# Designing a minibinder against a Rathayibacter VbhA domain protein

The target was the antitoxin VbhA domain-containing protein from Rathayibacter.

Target sequence: MSFNSRRWQVRTIVARVQATAAVGTAGLDTAARADRKLEILRIADGVDAGRVSNDEAVAAFERLAEELRPHSEGSLGSAGC

Starting binder sequence: MKYKKVSFDELIEEAKKYKGNLNIIAYGEGDYLLIIIAFKIGDEYPVLTIDIEMEVEEEDLKEIAEELKNMFSSYINVNVTVLKEER

Predicted starting complex, target first:
Amino acid sequence: MSFNSRRWQVRTIVARVQATAAVGTAGLDTAARADRKLEILRIADGVDAGRVSNDEAVAAFERLAEELRPHSEGSLGSAGC
Amino acid sequence: MKYKKVSFDELIEEAKKYKGNLNIIAYGEGDYLLIIIAFKIGDEYPVLTIDIEMEVEEEDLKEIAEELKNMFSSYINVNVTVLKEER
């Protein structure tokens, strides 16, 4: 319930955008992609409820995006060698 | 014309290579937020599209677009379009 308007700082929204893009373009199977999408929604629900600060949310979104960077499992077997 | 879906990291890497104009469209309608980031390279069109179900005010939408612009403006010229639809 969003009764107090500015729970989402712009930086937090941008971090969510980056994490959403990472989940959408990562080389994940359907179950793994769904799991990552749910994690994004869980973080977002925490921000909406005031349980997760903007600093905490940014860190969580950035960690999620970092875990999905192309160099992860998807790039190990074929990465430029 | 050929569209190429890219991640944020890939888009940044493409932007570092090319000296053109990157277009950012930040669009809000109701509780729907759409971000499109794209530019043209020859016959290819690297594009990133993000859909988020989130209620954003027009001022927030402008600030989001500005933050996204700042990510790229060291590498490439950025044009920003912000649209907020209520009706």
């Amino acid at each position: 319930m969003s009764f107090n308007s500015r729970r989402w700082q712009v930086r937090t929204i941008v971090a969510r955008v980056q994490a959403t893009a990472a989940v959408g373009t990562a080389g994940l199977d359907t179950a793994a992609r769904a799991d990552r999408k749910l994690e994004i929604l869980r973080i977002a629900d925490g921000v909406d409820a005031g349980r997760v600060s903007n600093d905490e949310a940014v860190a969580a979104f950035e960690r999620l995006a970092e875990e999905l960077r192309p160099h992860s499992e998807g790039s190990l077997g074929s990465a430029g060698c | 014309m050929k569209y190429k879906k890219v991640s944020f990291d890939e888009l940044i890497e493409e932007a570092k290579k090319y000296k053109g104009n990157l277009n950012i469209i930040a669009y809000g309608e109701g509780d729907y937020l759409l971000i499109i980031i794209a530019f043209k390279i020859g016959d290819e069109y690297p594009v990133l599209t993000i859909d988020i179900e989130m209620e954003v005010e027009e001022e927030d939408l402008k600030e989001i677009a500005e933050e996204l612009k700042n990510m790229f403006s060291s590498y490439i010229n950025v044009n920003v379009t912000v649209l907020k639809e209520e009706r």

All structures and outcomes here came from computational prediction, and no affinity was measured.

## The binder's opening segment and helix 2

Trial 1 combined S7E and I64A, and predicted binding moved sharply downward from that of the starting design. Binder loop residue S7 had rested against target T25, while I64, in helix 2, had covered target V10 and I13. The mutant could not be placed reliably on the target. Lost hydrophobic bulk at 64 or the new charge at 7 could have been responsible. The starting design remained the parent sequence, the best design so far and the basis for the next trial.

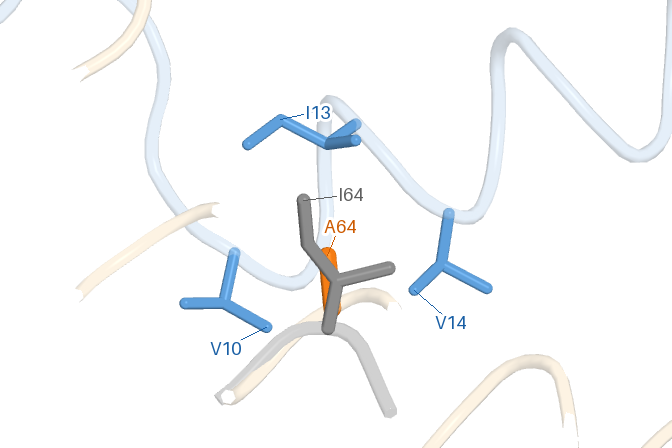
I64A is shown near target V10, I13 and V14, with the old side chain gray, the new one orange and target residues blue. In every panel, a dashed line is a polar contact in that particular model; the discussion ignores those that don't recur across predictions.

With K5A in place in trial 2, modelled binding was about the same as for the parent sequence. The lysine, on strand 1, had only grazed target G24 and T25, and alanine still brushed T25. So light a contact apparently offered little to lose. K5 was retained.

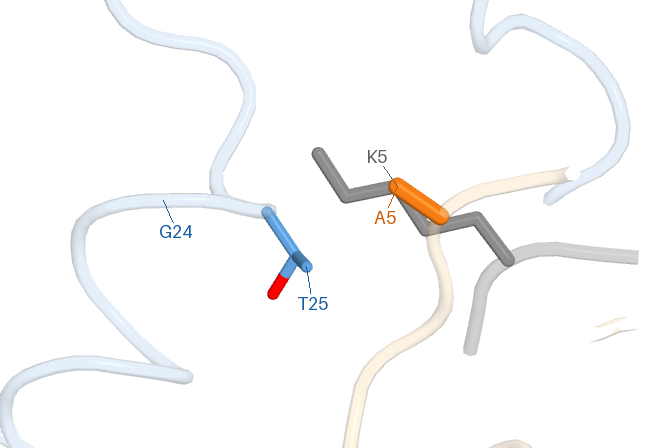
K5A is shown with target G24 and T25.

## The surface facing target A21

When L48I was applied in trial 3, predicted binding went up. This strand 4 leucine had sat against target A21, which isoleucine hardly reached. Elsewhere, binder F8 gained contact with target V17, and binder S7 eased away from target T25. Isoleucine branches closer to the backbone and suits strands, so it may have let neighboring side chains settle better. L48I entered the parent sequence.

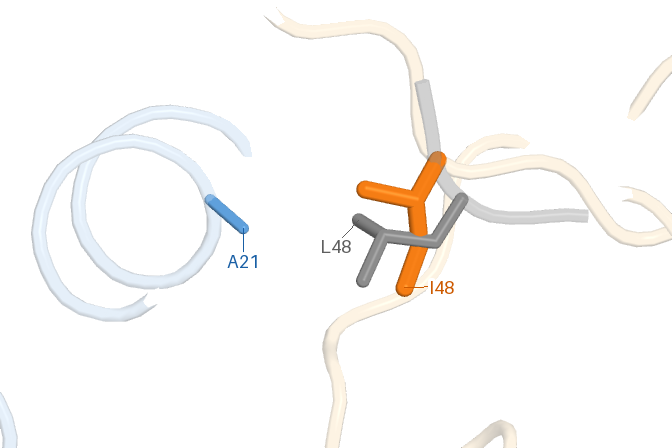
L48I is shown with target A21.

After S7N in trial 4, computed binding moved upward. The loop serine had been only just within reach of target T25, whereas asparagine lay against target A21 and T25 and formed a hydrogen bond to T25. Binder K5 also closed onto target G24 and T25. The longer, neutral amide plausibly suited a spot offering both methyl groups and a polar partner. S7N was carried forward.

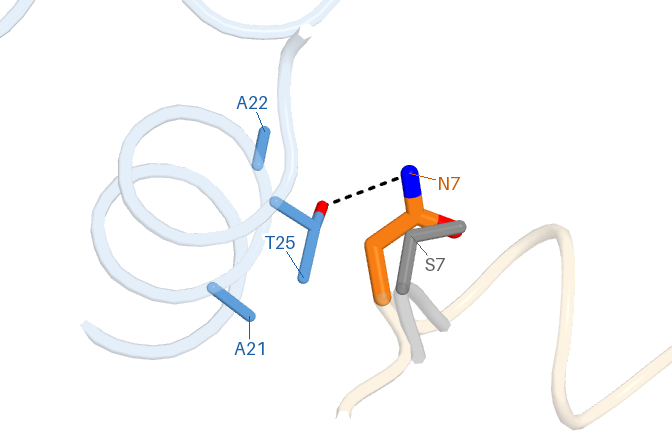
S7N is shown with target A21, A22 and T25.

With I41V and I50V together in trial 5, predicted binding was stronger than for the parent sequence. Loop position 41 made no lasting target contact in either form. On strand 4, V50 kept the isoleucine's contacts with target V17, T20 and A21. Binder I35 and I52 gained contact with target V17, while binder K5 lost target G24. A smaller residue at 50 may have let the sheet sit closer, although neither mutation was tested alone. Both were kept.

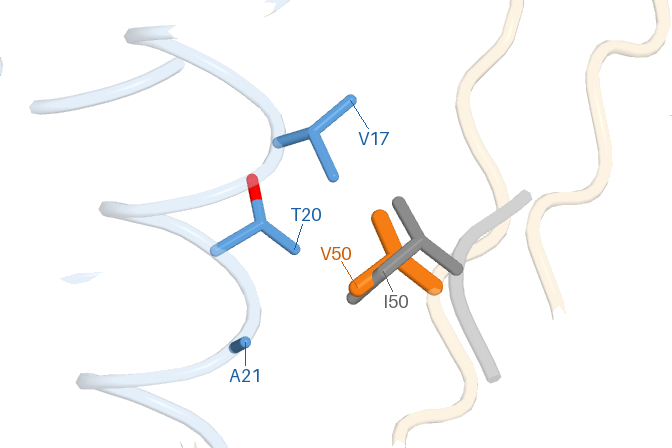
I50V is shown with target V17, T20 and A21.

## Helix 2 and the residues leading into it

When E57S was applied in trial 6, predicted binding stayed flat. Neither residue at this binder loop position engaged the target, so the negative charge seemed dispensable. The parent sequence kept E57.

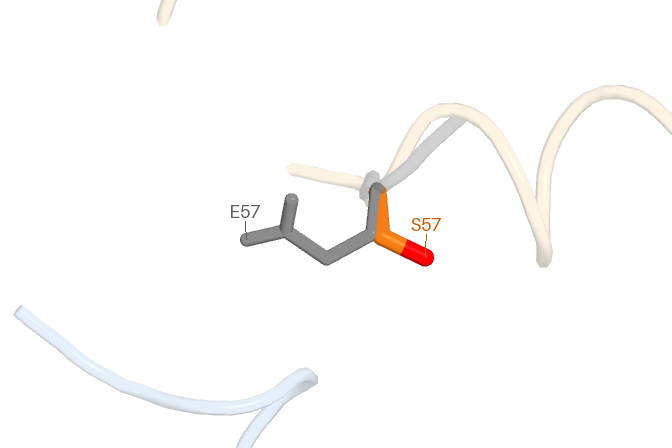
E57S is shown, with no target residue near enough to draw.

After S73K in trial 7, modelled binding moved neither up nor down. This helix 2 position lay away from the target, and the long, positive lysine found no partner there. The mutation was not adopted.

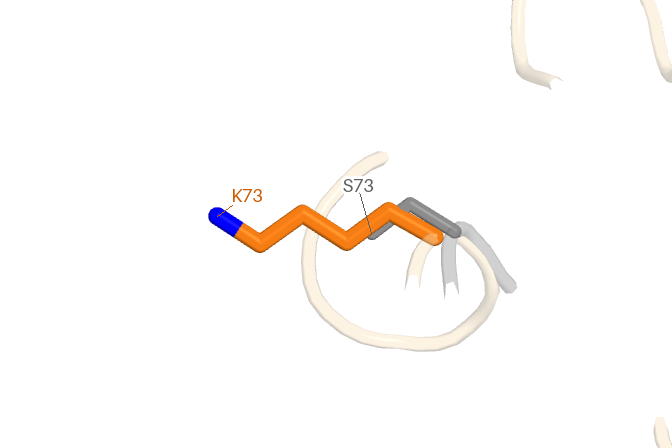
S73K is shown, with no target residue within drawing range.

With E53D and E67T in place in trial 8, predicted binding was far weaker than for the parent sequence. Binder E53, on strand 4, had brushed target R16, and the shorter aspartate lost that contact. In helix 2, E67 had skimmed target V10 and V14, while threonine settled against V14. Binder L68 also reached target V14, but binder F8 lost target A21. This trial alone could not apportion the damage, and the pair was discarded.

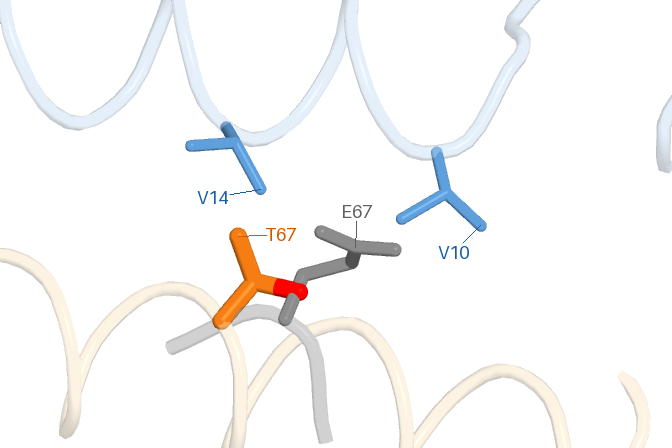
E67T is shown with target V10 and V14.

When A65G was applied in trial 9, computed binding held level. Neither residue at this helix 2 position met the target, although binder D60 gained contact with target V10. Glycine tends to destabilize helices, but no cost was evident here. A65 stayed.

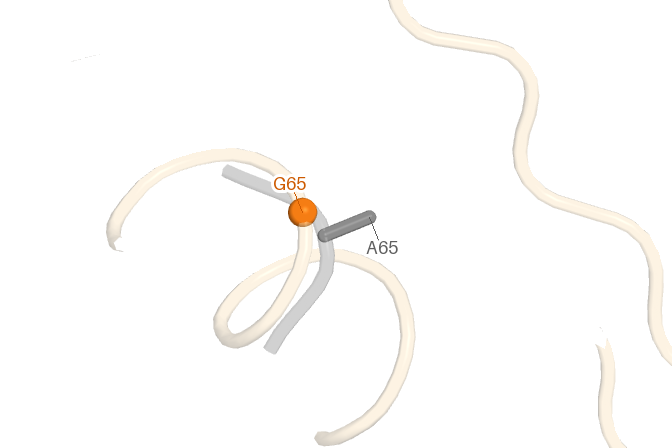
A65G is shown, with no target residue close enough to appear.

## The strands and the interface rim

After K5F and E44V in trial 10, predicted binding moved steeply downward. Phenylalanine touched target T25 as lysine had, and position 44, on strand 4, remained out of contact. However, the binder shifted on the target. Binder I48, V50 and I52 gained target A21, R16 and W8, respectively, while binder F8 lost target V17 and Q18, and V50 lost A21. The new contacts apparently did not make up for those lost. Either replacement of a charged residue by a hydrophobic one could have caused the shift, and neither was kept.

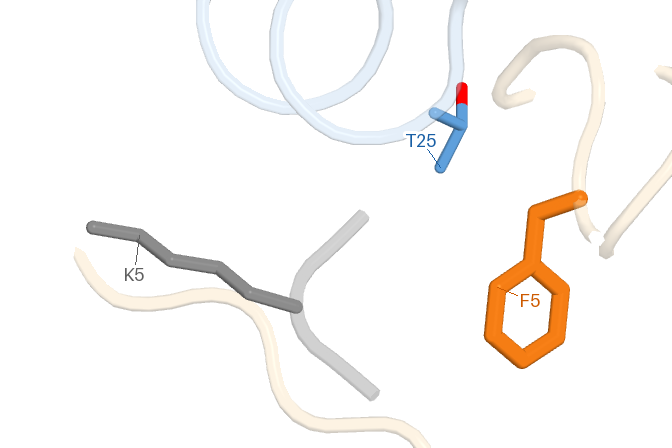
K5F is shown with target T25, with the old binder laid onto the new pose.

With N23D in place in trial 11, modelled binding was much weaker than for the parent sequence. This strand 2 position had no stable target contact before or after, and the only loss was between binder K5 and target T25. The contacts did not explain so large a drop, though the added charge might have disturbed the binder's fold. N23 was retained.

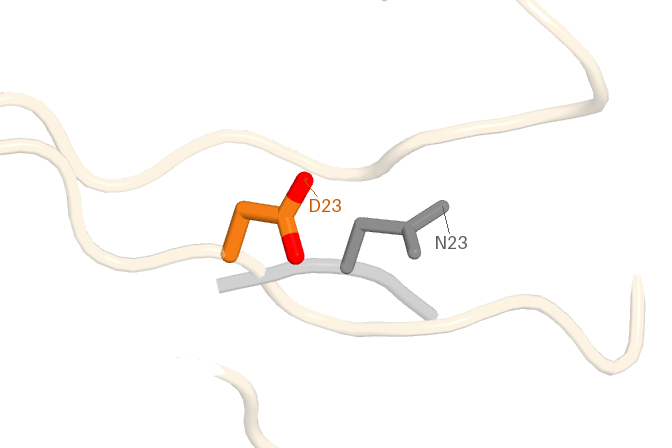
N23D is shown, with no target residue near enough to draw.

When E67T was applied alone in trial 12, predicted binding stayed flat. Threonine again replaced the glutamate's glancing contacts with a firmer one to target V14. Binder D60 gained target V10, and binder K5 lost target T25. The large drop in trial 8 therefore probably came from E53D, alone or in combination, perhaps because aspartate was too short to approach the positive target R16. The parent sequence was unchanged.

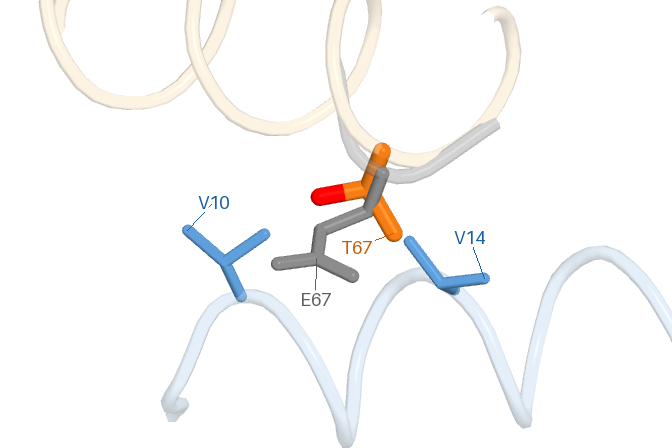
E67T is shown beside target V10 and V14.

After I25L in trial 13, computed binding neither rose nor fell. This exchange on binder strand 2 preserved size and hydrophobicity, and neither residue engaged the target. The binder kept I25.

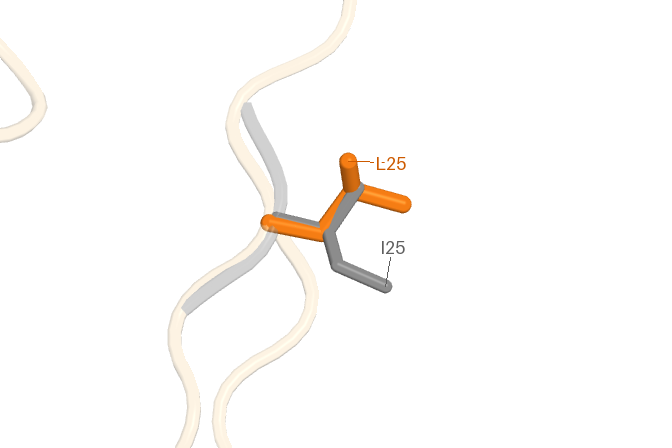
I25L is shown, with no target residue within drawing range.

With T49I and E57S in trial 14, predicted binding was about the same as for the parent sequence. Neither position met the target before or after. Strand side chains alternate in direction, so position 49 presumably pointed away from the face used by binder I48 and V50. Binder K5 again let go of target T25 without evident cost. Neither mutation was adopted.

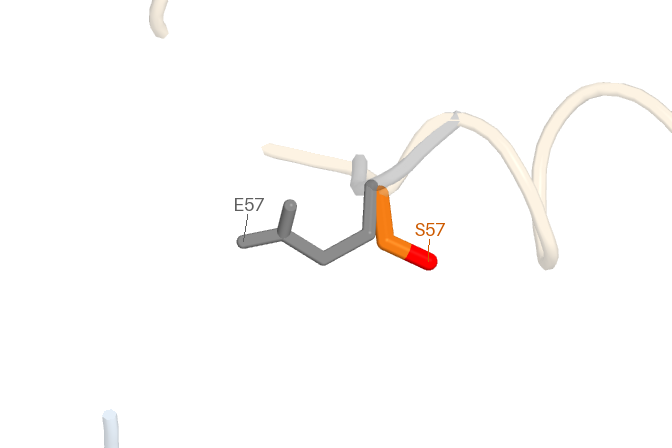
E57S is shown, with no target residue close enough to appear.

## Strand 4 and the adjoining loop

When V56Y was applied in trial 15, predicted binding went down. Neither valine nor tyrosine held a target contact, so the contacts gave no explanation. The bulky ring may have crowded the loop that also carried binder M54, which lay against target W8, I13 and R16. V56 stayed.

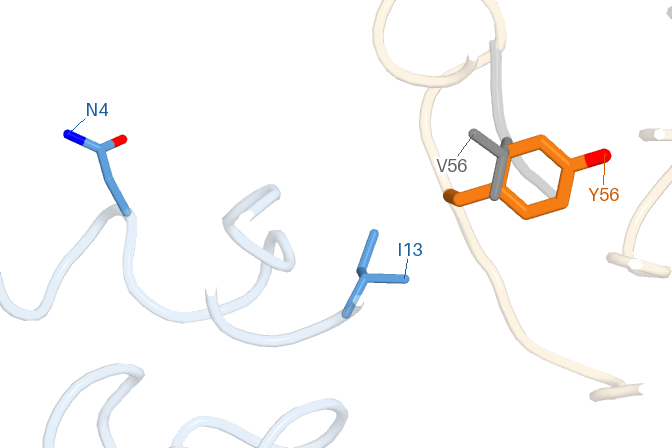
V56Y is shown with target N4 and I13.

After the reversion I48L in trial 16, modelled binding moved downward. Leucine restored the closer contact with target A21, but binder F8 lost A21 and binder M71 lost target Q18. As in trial 3, the residue making less direct contact was favored, suggesting that position 48 mattered through its effect on the surrounding fit. I48 was retained.

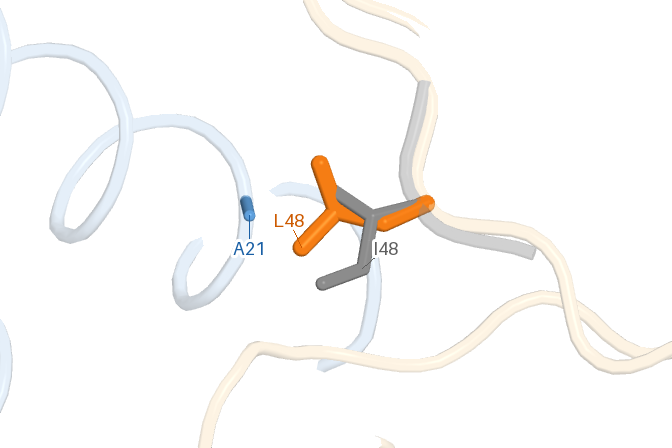
I48L is shown with target A21.

With I12K and E67T in trial 17, predicted binding matched that of the parent sequence closely. Position 12, in binder helix 1, stayed clear of the target with either side chain. T67 once more leaned on target V14, where glutamate had only skimmed V10 and V14, and again brought no apparent benefit. The pair was not carried forward.

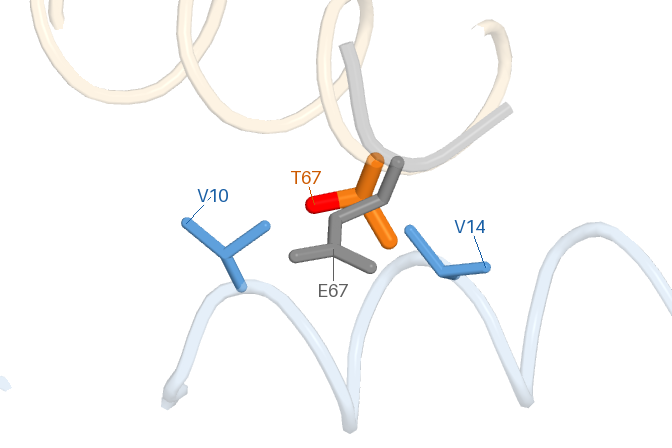
E67T is shown next to target V10 and V14.

When I52G was applied in trial 18, predicted binding fell sharply. This strand 4 isoleucine had covered target R16 and V17, and with glycine no dependable bound arrangement emerged. Removing the side chain probably left a hole in the hydrophobic interface and may also have loosened the strand. I52 was kept.

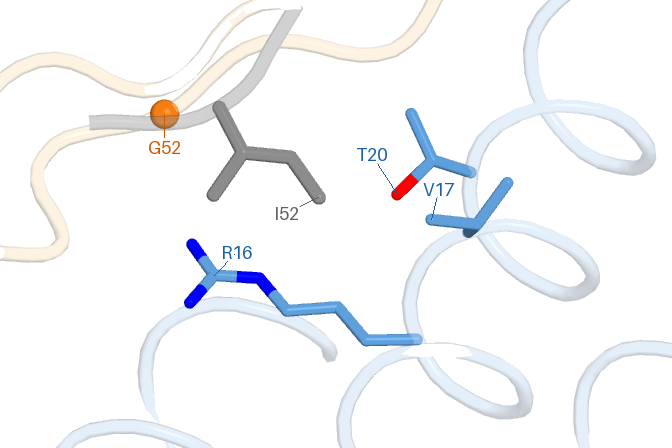
I52G is shown with target R16, V17 and T20.

## What the target asks of a binder

The best design came from trial 5 and carried S7N, I41V, L48I and I50V. Its interface was modelled with confidence, and its predicted binding was far stronger than that of the starting design.

Final binder sequence: MKYKKVNFDELIEEAKKYKGNLNIIAYGEGDYLLIIIAFKVGDEYPVITVDIEMEVEEEDLKEIAEELKNMFSSYINVNVTVLKEER

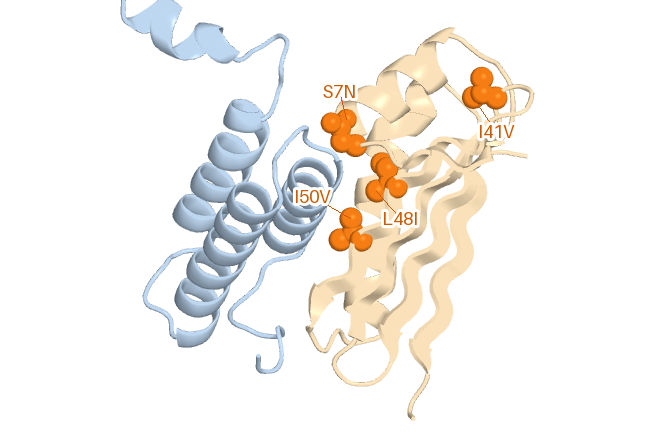
The final complex is shown with the target pale blue, the binder pale orange and side chains that differ from the start as orange spheres.

The predictions favored a hydrophobic surface fitted along the target helix from V10 to A21. Binder F8, I35, V50 and I52 surrounded target V17, with F8 and V50 also meeting A21. Binder M54 covered target W8, I13 and R16, I64 covered V10 and I13, and M71 met Q18. Beta-branched residues suited strand 4: isoleucine at 48 and 52, and valine at 50, although that valine was introduced only alongside I41V.

At the rim, binder D9 formed a salt bridge with target R69, and binder E63 lay against target V10, though neither was mutated. Neutral asparagine was preferred to serine at binder position 7, even though its hydrogen bond to target T25 was not among the final model's main contacts. The contact between binder K5 and that threonine appeared optional.

The predictions argued against glycine at binder position 52, leucine at 48, tyrosine at 56, and aspartate at 23 and probably 53. They also disfavored S7E with I64A and K5F with E44V, as pairs. Overall, they favored side chains that preserved the fit around target V17 and A21, even when another residue made more direct contact.